Recognition of a Tremellales thioredoxin by a helical minibinder

Thioredoxins reduce protein disulfides using a pair of active-site cysteines. In this target, a thioredoxin from Tremellales, the surface around that pair is built largely of loops, where nonpolar side chains lie among polar backbone groups. A binder must cover the former while compensating the latter for any water it displaces.

Target sequence: MPLSKSFRIATNTVRFARSVHSSPVARDHFLNANREVFEKRALDANSSKPLLVDFTASWCGPCKILGPMLQRLTTPDTPYDLMTVDVDENNALAAEYKVSAVPFVVGFKNGKPVDKFIGMLPEAKVKAFLESL

Starting minibinder, 94 residues: GSSDFSGLSEEERFELGVKYLADAFYRLYKKLHPGKKISLKEFVEKMKELLKKMKGKSVEELARAIKKKFGLKELSDEEMVELAESYYYLLYEQ

Computed backbone of the complex, before any changes:
């Protein structure tokens, strides 16, 4: 079911539009990020808000389940942000983080990777992962 | 449950778990075996053949078998166990 009229209208789209009618809230979702976006947000030493970086791929079945779950768990009213990075479009970046399989999720805090998990997890375990960051 | 598969038969859950594990490793497999031209569908079938033989084995045994069968050298043993564990109950439980 699409989000029909909330300020989260562009559900899977990160937009930093200059707007006269909506808050340009720092997006907690940086979907399909490239290296430049990754470096500005994930490596920002001044950002204490934990960020999940989901290394993903379009052909990956479990990624299609985990992705929406991560989005629900990182809405703006939570202490967490989310970024997704397509490994086929960002091969060098994925290699830097030794992404060996997908989904591959890395938690960042204060500009540094602090923990990770690989594969699909049930929601309770993803929540525990977030709380441990 | 975030992954409620109760509407699927045991066979359907197994097939889904096979697909999910194959999806997880397909990119790595192709990277490590560049001379092999294998489609994702073919890779899924090879994974299925292995996973049928592993019913009743531990997560650790399953992880080792997958890593060895597909030559996934860049994946640590710990990472392989983590991935196998992600889908173990989908594959073999209920």
């Amino acid at each position: 079911m699409p989000l029909s009229k909330s300020f989260r209208i562009a559900t899977n789209t990160v937009r930093f539009a200059r707007s006269v009618h909506s808050s340009p809230v720092a997006r907690d979702h940086f979907l399909n990020a490239n290296r430049e976006v990754f470096e500005k947000r994930a490596l920002d030493a001044n950002s204490s808000k934990p960020l999940l970086v989901d290394f993903t791929a379009s052909w990956c079945g479990p990624c299609k389940i985990l992705g929406p779950m991560l989005q629900r768990l990182t809405t703006p009213d939570t202490p967490y942000d989310l970024m997704t990075v397509d490994v086929d479009e960002n091969n060098a970046l994925a290699a830097e983080y030794k992404v060996s399989a997908v989904p591959f999720v890395v938690g960042f805090k204060n500009g540094k990777p602090v923990d990770k998990f690989i594969g699909m997890l049930p929601e309770a375990k993803v929540k525990a992962f977030l709380e441990s960051l | 449950g975030s992954s409620d598969f109760s509407g699927l038969s045991e066979e359907e859950r197994f097939e889904l778990g096979v697909k999910y594990l194959a999806d997880a490793f397909y990119r790595l497999y192709k990277k490590l075996h560049p001379g092999k031209k294998i489609s994702l569908k073919e890779f899924v079938e090879k994974m299925k053949e292995l996973l049928k033989k592993m019913k009743g084995k531990s997560v650790e045994e399953l992880a080792r078998a997958i890593k060895k069968k597909f030559g996934l050298k860049e994946l640590s043993d710990e990472e392989m166990v983590e991935l196998a564990e992600s889908y173990y109950y989908l594959l073999y439980e209920q």

All structures and binding outcomes here are computed predictions, not measurements. Each variant is made from the best design so far, called the template, and compared with it.

1. D23E/R27W lengthens an acid and exchanges arginine for tryptophan in binder helix 2. The starting design has no reliable placement, so the old contacts are unknown. With this pair, predicted affinity increases greatly. Glu23 lies against target Trp59 and Cys60 and hydrogen-bonds to the Gly61 backbone, while binder Trp27 meets target Trp59, Val87, Asn91, Ala94 and Val99. Burying an indole in this mostly nonpolar patch plausibly anchors the helix, although neither replacement is tested alone. The variant becomes the template.

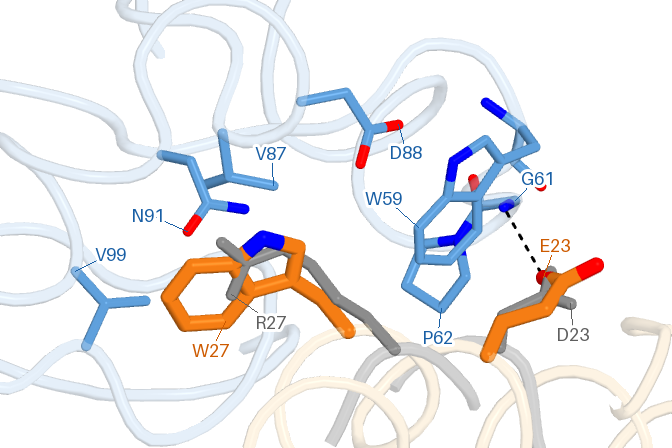
D23E/R27W near target Trp59, Gly61, Val87 and Val99, with old side chains gray, new ones orange and target residues blue. Each close-up shows one of several predicted models, with close polar atoms joined by dashes; the text follows the consensus of the predictions, so the two can differ.

2. A24W/S86Y puts aromatic rings in binder helices 2 and 5. Ala24 shares a backbone-to-backbone hydrogen bond with target Val102, and binder Ser86 bonds to the backbone of target Met120. As long as both replacements are included, the binder is expected to fall far short of the template. No dependable bound arrangement emerges, suggesting that one or both rings obstruct a close approach to the target's backbone.

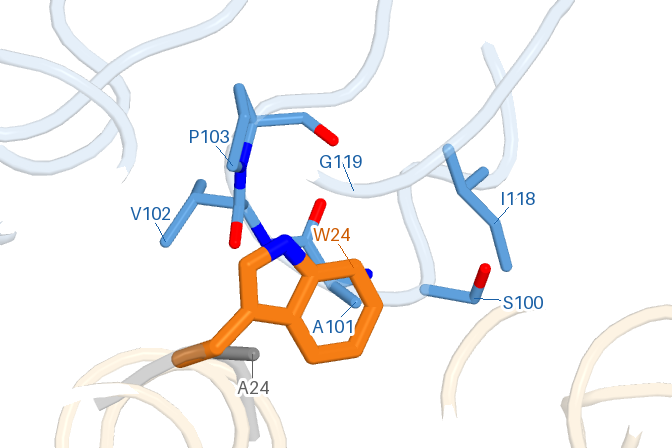
A24W laid onto the template's pose, beside target Ala101, Val102 and Pro103.

3. Y26I replaces a helix 2 tyrosine that rests against target Trp59. If it is applied, predicted binding drops sharply. Ile26 still reaches that tryptophan, but Leu40 of binder helix 3 no longer does. The flat tyrosine ring may organize this cluster in a way that a shorter, branched side chain cannot.

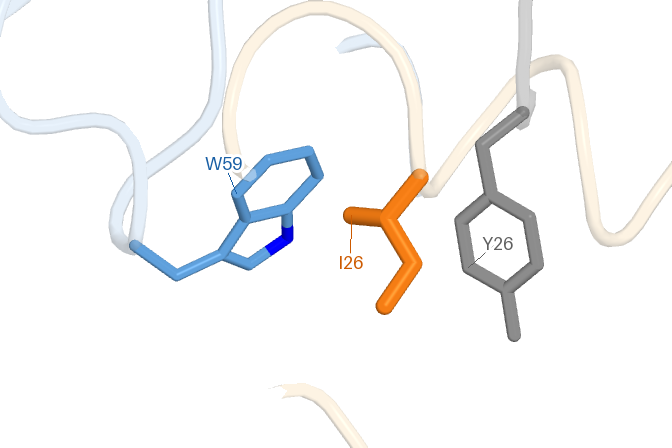
Y26I beside target Trp59.

4. Y20N/L83V shrinks Tyr20 of helix 2, which covers target Gly61, Pro62 and Ile65, and Leu83 of helix 5, which touches target Ile118. The computed effect is strongly detrimental. Asn20 retains only target Pro62, while Val83 meets target Ala101 and Ile118. Binder Glu79 and Tyr87 lose their respective hydrogen bonds to target Ser100 and Met120. Reduced aromatic coverage is a likely cost, though the valine may contribute.

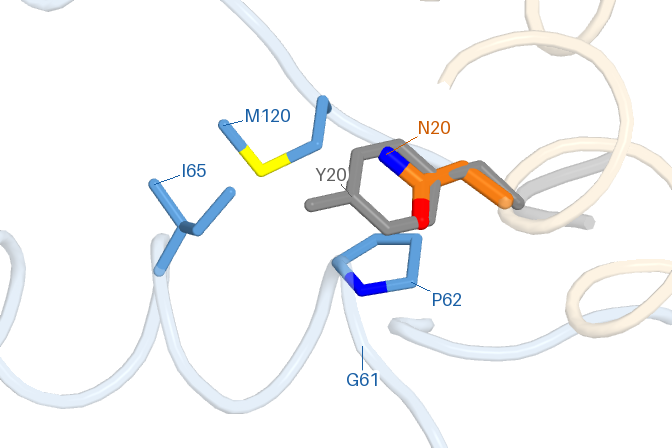
Y20N with target Gly61, Pro62, Ile65 and Met120.

5. A24L/E79Y enlarges the alanine facing target Val102 and replaces Glu79 of helix 5, which hydrogen-bonds to target Ser100, forms a salt bridge with Lys116 and touches Ile118. In this event, affinity is predicted to decrease greatly. Leu24 contacts target Ala101, Val102 and Ile118 but lacks the backbone bond. Tyr79 keeps target Ser100 and Ile118 and adds Phe104, forfeiting the salt bridge. The binder shifts, its Glu23 leaving target Trp59 and Cys60, and new contacts, including a bridge from binder Glu82 to target Lys116, apparently fail to compensate.

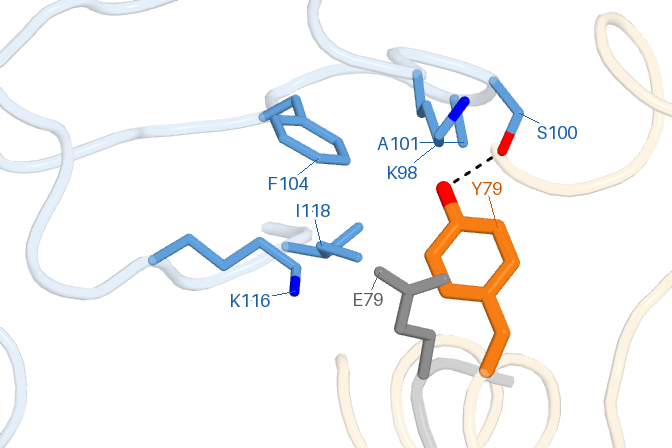
E79Y among target Ser100, Phe104, Lys116 and Ile118.

6. K31S shortens a helix 2 lysine that only grazes target Ala95. With serine included, the binder is expected to underperform the template by a wide margin. Ser31 makes no persistent contact with the target. So small a loss does not explain so large an effect.

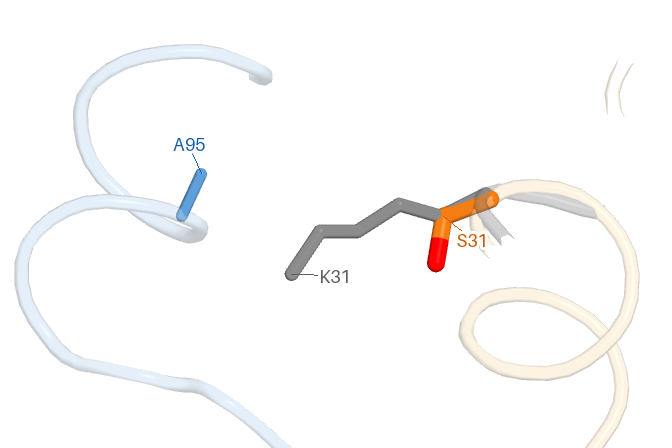
K31S near target Ala95.

7. E79K/E82D alters two helix 5 acids. Glu79 pairs with target Lys116, while Glu82 leans on target Ile118 and hydrogen-bonds to its backbone. If both replacements are applied, modelled binding falls steeply. Lys79 still touches target Ile118 but brings a positive charge close to Lys116. Binder Asp82 finds no lasting partner, and Tyr87 loses its bond to target Met120. Repulsion and shortened reach may both contribute.

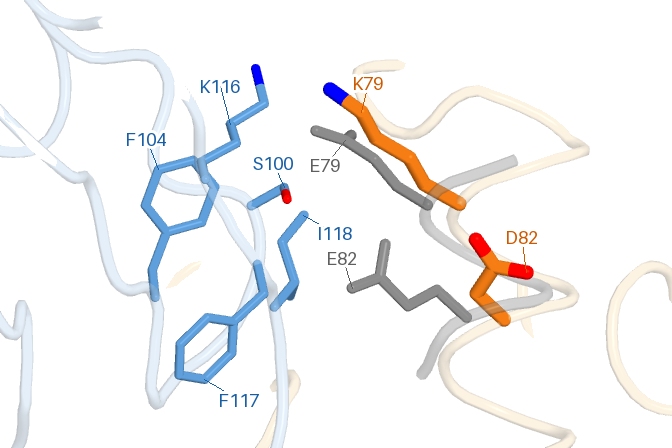
E79K/E82D with target Ser100, Lys116 and Ile118.

8. A24S/L83P adds a hydroxyl to the residue bonded to target Val102 and substitutes proline for the leucine against target Ile118. The predicted effect is favorable, and both replacements enter the template. Ser24 keeps the backbone bond and adds a side-chain bond to the same target residue's backbone, while Pro83 maintains the leucine's contact. Binder Trp27 gains a bond to the target's Val87 backbone, although binder Glu79 loses its hydrogen bond and salt bridge. A small polar group may suit the Val102 backbone, but the credit cannot be apportioned.

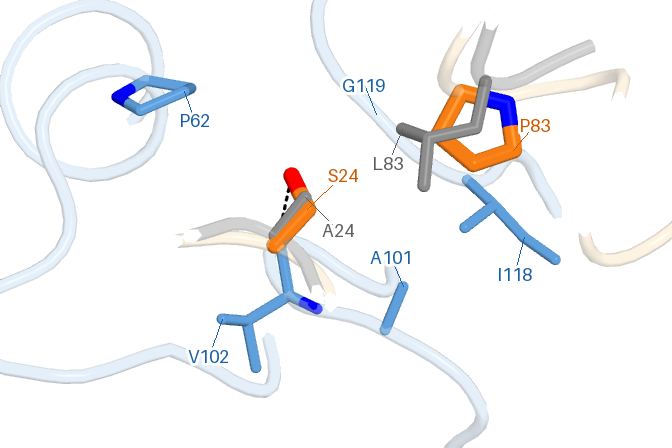
A24S/L83P beside target Ala101, Val102 and Ile118.

9. S24F puts a phenyl ring in place of the hydroxyl bonded to target Val102. Given this replacement, predicted affinity decreases markedly. The binder can no longer be placed with confidence, probably because the ring needs more room than the closely paired backbones allow.

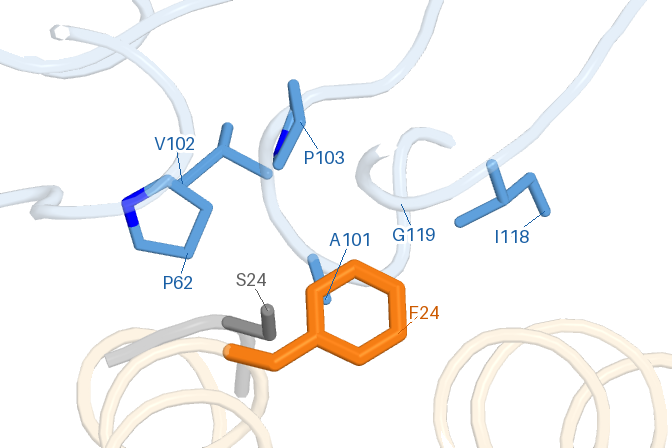
S24F among target Pro62, Val102, Pro103 and Ile118.

10. S24F/E82A combines the same replacement opposite target Val102 with removal of the carboxylate bonded to target Ile118. As long as both are present, the binder is predicted to trail the template badly. Here Phe24 keeps its backbone bond and touches target Pro62, Val102, Pro103 and Gly119. Ala82 meets target Ile118 without hydrogen bonding, and binder Tyr87 loses its packing against target Pro62 and Met120. The new ring seems to be accommodated at the expense of other contacts.

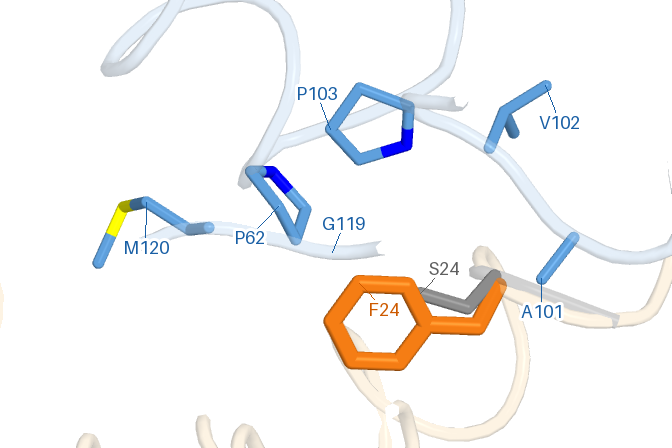
S24F with target Pro62, Val102, Pro103 and Gly119.

11. S24T adds a methyl group to the serine bonded to target Val102. If it is applied, predicted binding goes down. Thr24 preserves the backbone bond but not the hydroxyl bond, and helix 5 contacts rearrange, with binder Ser86 no longer nestling against target Met120. Even one branch appears to crowd this position.

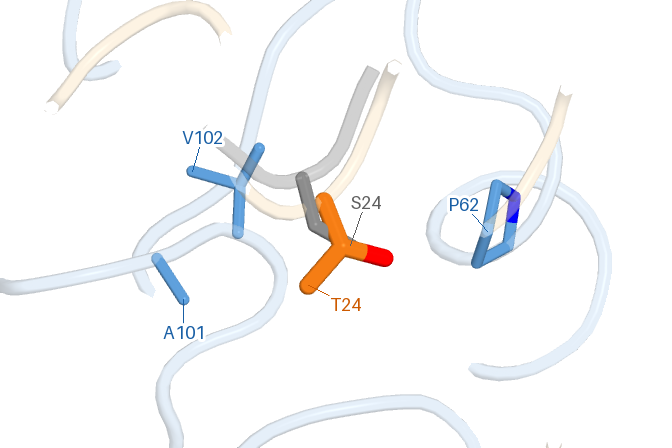
S24T beside target Pro62, Ala101 and Val102.

12. S24P/L90W replaces the serine at target Val102 and a helix 5 leucine that touches target Met120. The modelled effect is severely detrimental, and no well-defined complex results. Proline lacks an amide hydrogen and could disturb helix 2 or its backbone pairing, though the tryptophan's bulk may also matter.

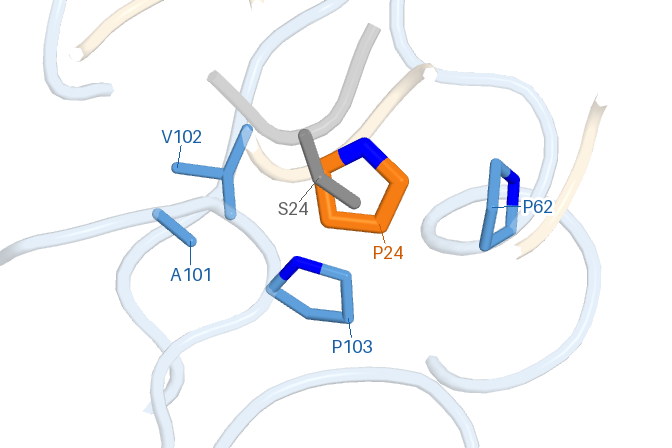
S24P with target Pro62, Ala101, Val102 and Pro103.

13. E82D/S86D changes two helix 5 residues that touch target Ile118 and Met120, respectively, and bond to their backbones. With these replacements, affinity is expected to decrease. Asp86 keeps the serine's interactions, but Asp82 trades target Ile118 for Leu121. The binder shifts, and its Tyr87 stops resting on target Pro62 and Met120. As in variant 7, aspartate may be too short to hold the bond at position 82.

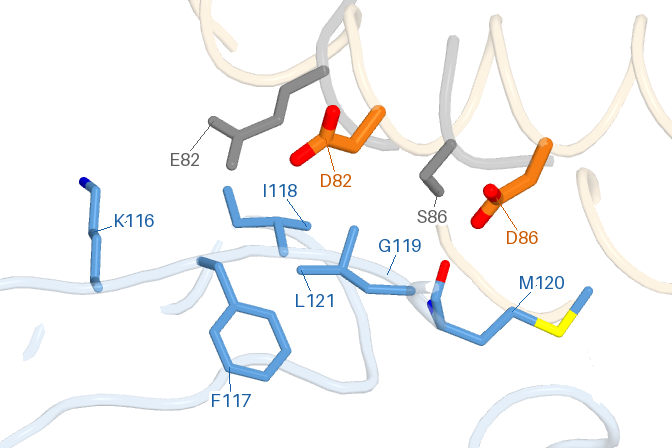
E82D/S86D along target Ile118, Gly119, Met120 and Leu121.

14. P83N replaces the helix 5 proline lying against target Ile118. With asparagine included, the binder is predicted to outbind the template, and the replacement is carried forward. Asn83 touches both Ala101 and Ile118 of the target. Binder Glu79 regains its bridge to target Lys116, while binder Tyr20 and Glu23 reach target Met120 and Trp59, respectively. Removing proline may relax the helix enough to outweigh the loss of the binder's Ser24 hydroxyl bond and Leu90 contact.

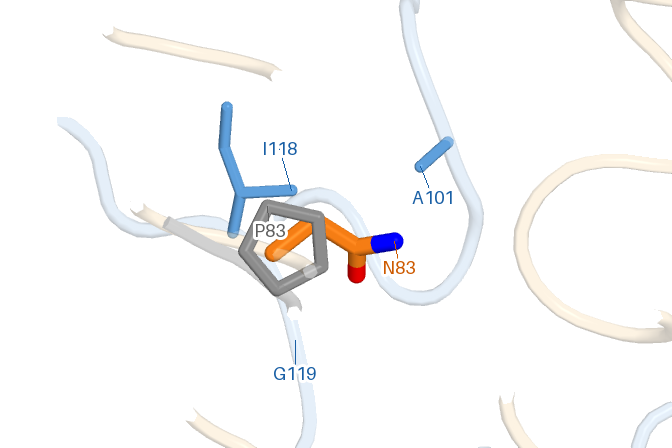
P83N beside target Ala101, Ile118 and Gly119.

15. S24W replaces a serine now held to target Val102 through its backbone alone. If it is applied, computed binding falls greatly. The binder finds no reliable seat, again consistent with too little space for a ring.

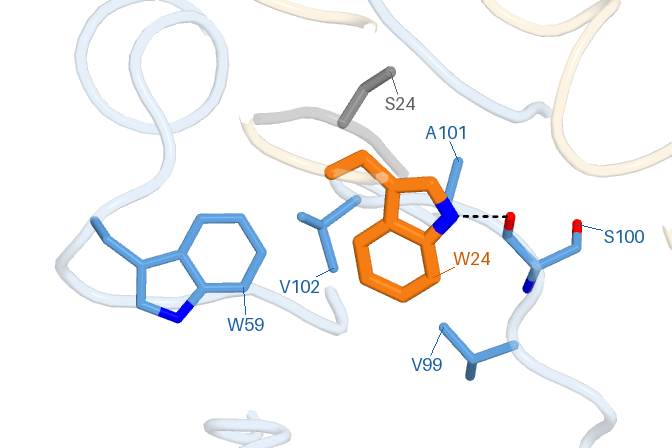
S24W among target Trp59, Val99, Ala101 and Val102.

16. S24V/E79L substitutes nonpolar residues for the serine at target Val102 and the glutamate that engages target Lys116 and Ile118. The predicted effect is strongly unfavorable, and the bound geometry becomes uncertain. Valine branches as threonine does, and leucine cannot form a salt bridge, so either could be responsible.

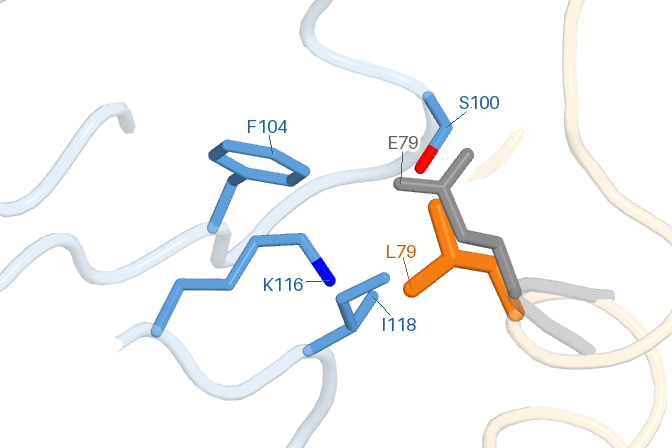
E79L laid onto the template's pose, near target Ser100, Phe104, Lys116 and Ile118.

17. E23D/E79D shortens two binder acids, Glu23 at target Trp59, Cys60 and Gly61, and Glu79 at target Lys116 and Ile118. In this event, predicted affinity stays about level, and the template is retained. Asp23 loses target Trp59 but keeps Cys60 and the Gly61 bond. Asp79 preserves the glutamate's contacts and adds a bond to target Ser100. The carboxylates seem to matter more than their reach, which indirectly points to Trp27 as the main contributor in variant 1.

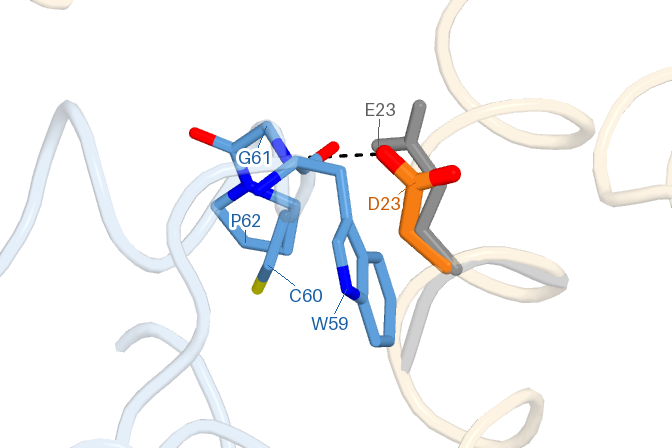
E23D beside target Trp59, Cys60, Gly61 and Pro62.

18. S24D/W27T replaces the serine at target Val102 and the tryptophan that spans target Trp59, Val87, Asn91, Ala94 and Val99. As long as both are included, the binder is expected to rank far below the template. No trustworthy placement remains. Threonine probably leaves the nonpolar patch uncovered, while aspartate may force a charge into a tight space.

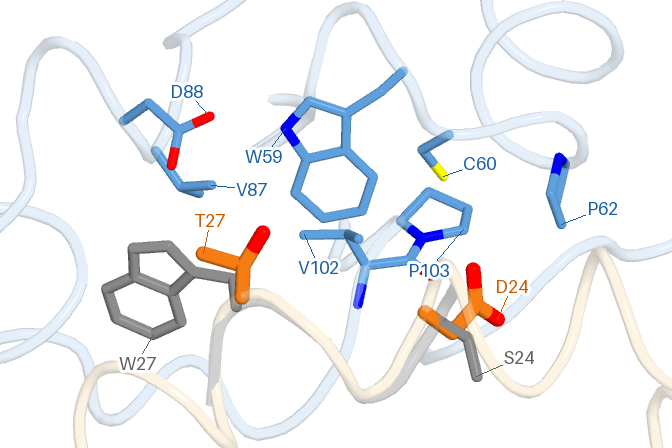
S24D/W27T laid onto the template's pose, near target Trp59, Val87 and Val102.

The best design is variant 14, which carries D23E/A24S/R27W/L83N. It has a confidently modelled interface and is predicted to bind far better than the starting design.

Final sequence: GSSDFSGLSEEERFELGVKYLAESFYWLYKKLHPGKKISLKEFVEKMKELLKKMKGKSVEELARAIKKKFGLKELSDEEMVENAESYYYLLYEQ

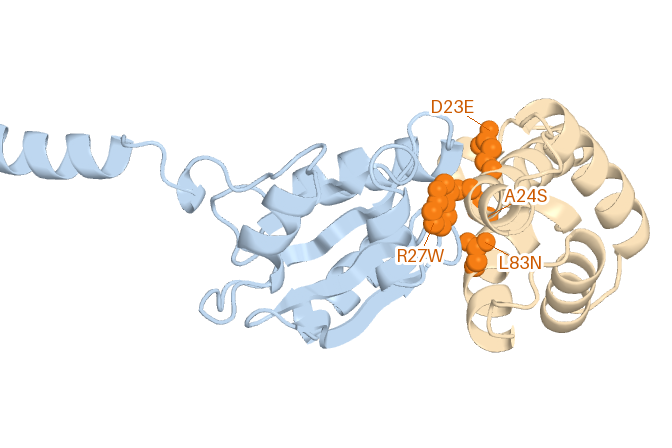
The whole final complex, with the target pale blue, the binder pale orange and side chains that differ from the start shown as orange spheres.

The predictions favor a binder that combines aromatic coverage with hydrogen bonds to the target's backbone. On helix 2, this means Trp27 in the patch between target Trp59 and Val99, Tyr26 against target Trp59, and probably Tyr20 over target Pro62 and Ile65. Position 23 appears to accept either acid for its bond to target Gly61. Position 24 needs a small residue, serine or alanine, so that its backbone can pair with target Val102. Binder Lys31 is also preferred over serine, for reasons the contacts leave unclear.

On helix 5, the favored arrangement has an acid at 79 near target Lys116, glutamate at 82 reaching the backbone of target Ile118, and asparagine in preference to proline at 83. Binder Ser86 and Tyr87 complete it by bonding to the backbone of target Met120. The clearest things to avoid are bulk or branching at 24 and loss of the ring at 26. Paired replacements also caution against shrinking residues 20, 27 or 82, or removing the negative charge at 79.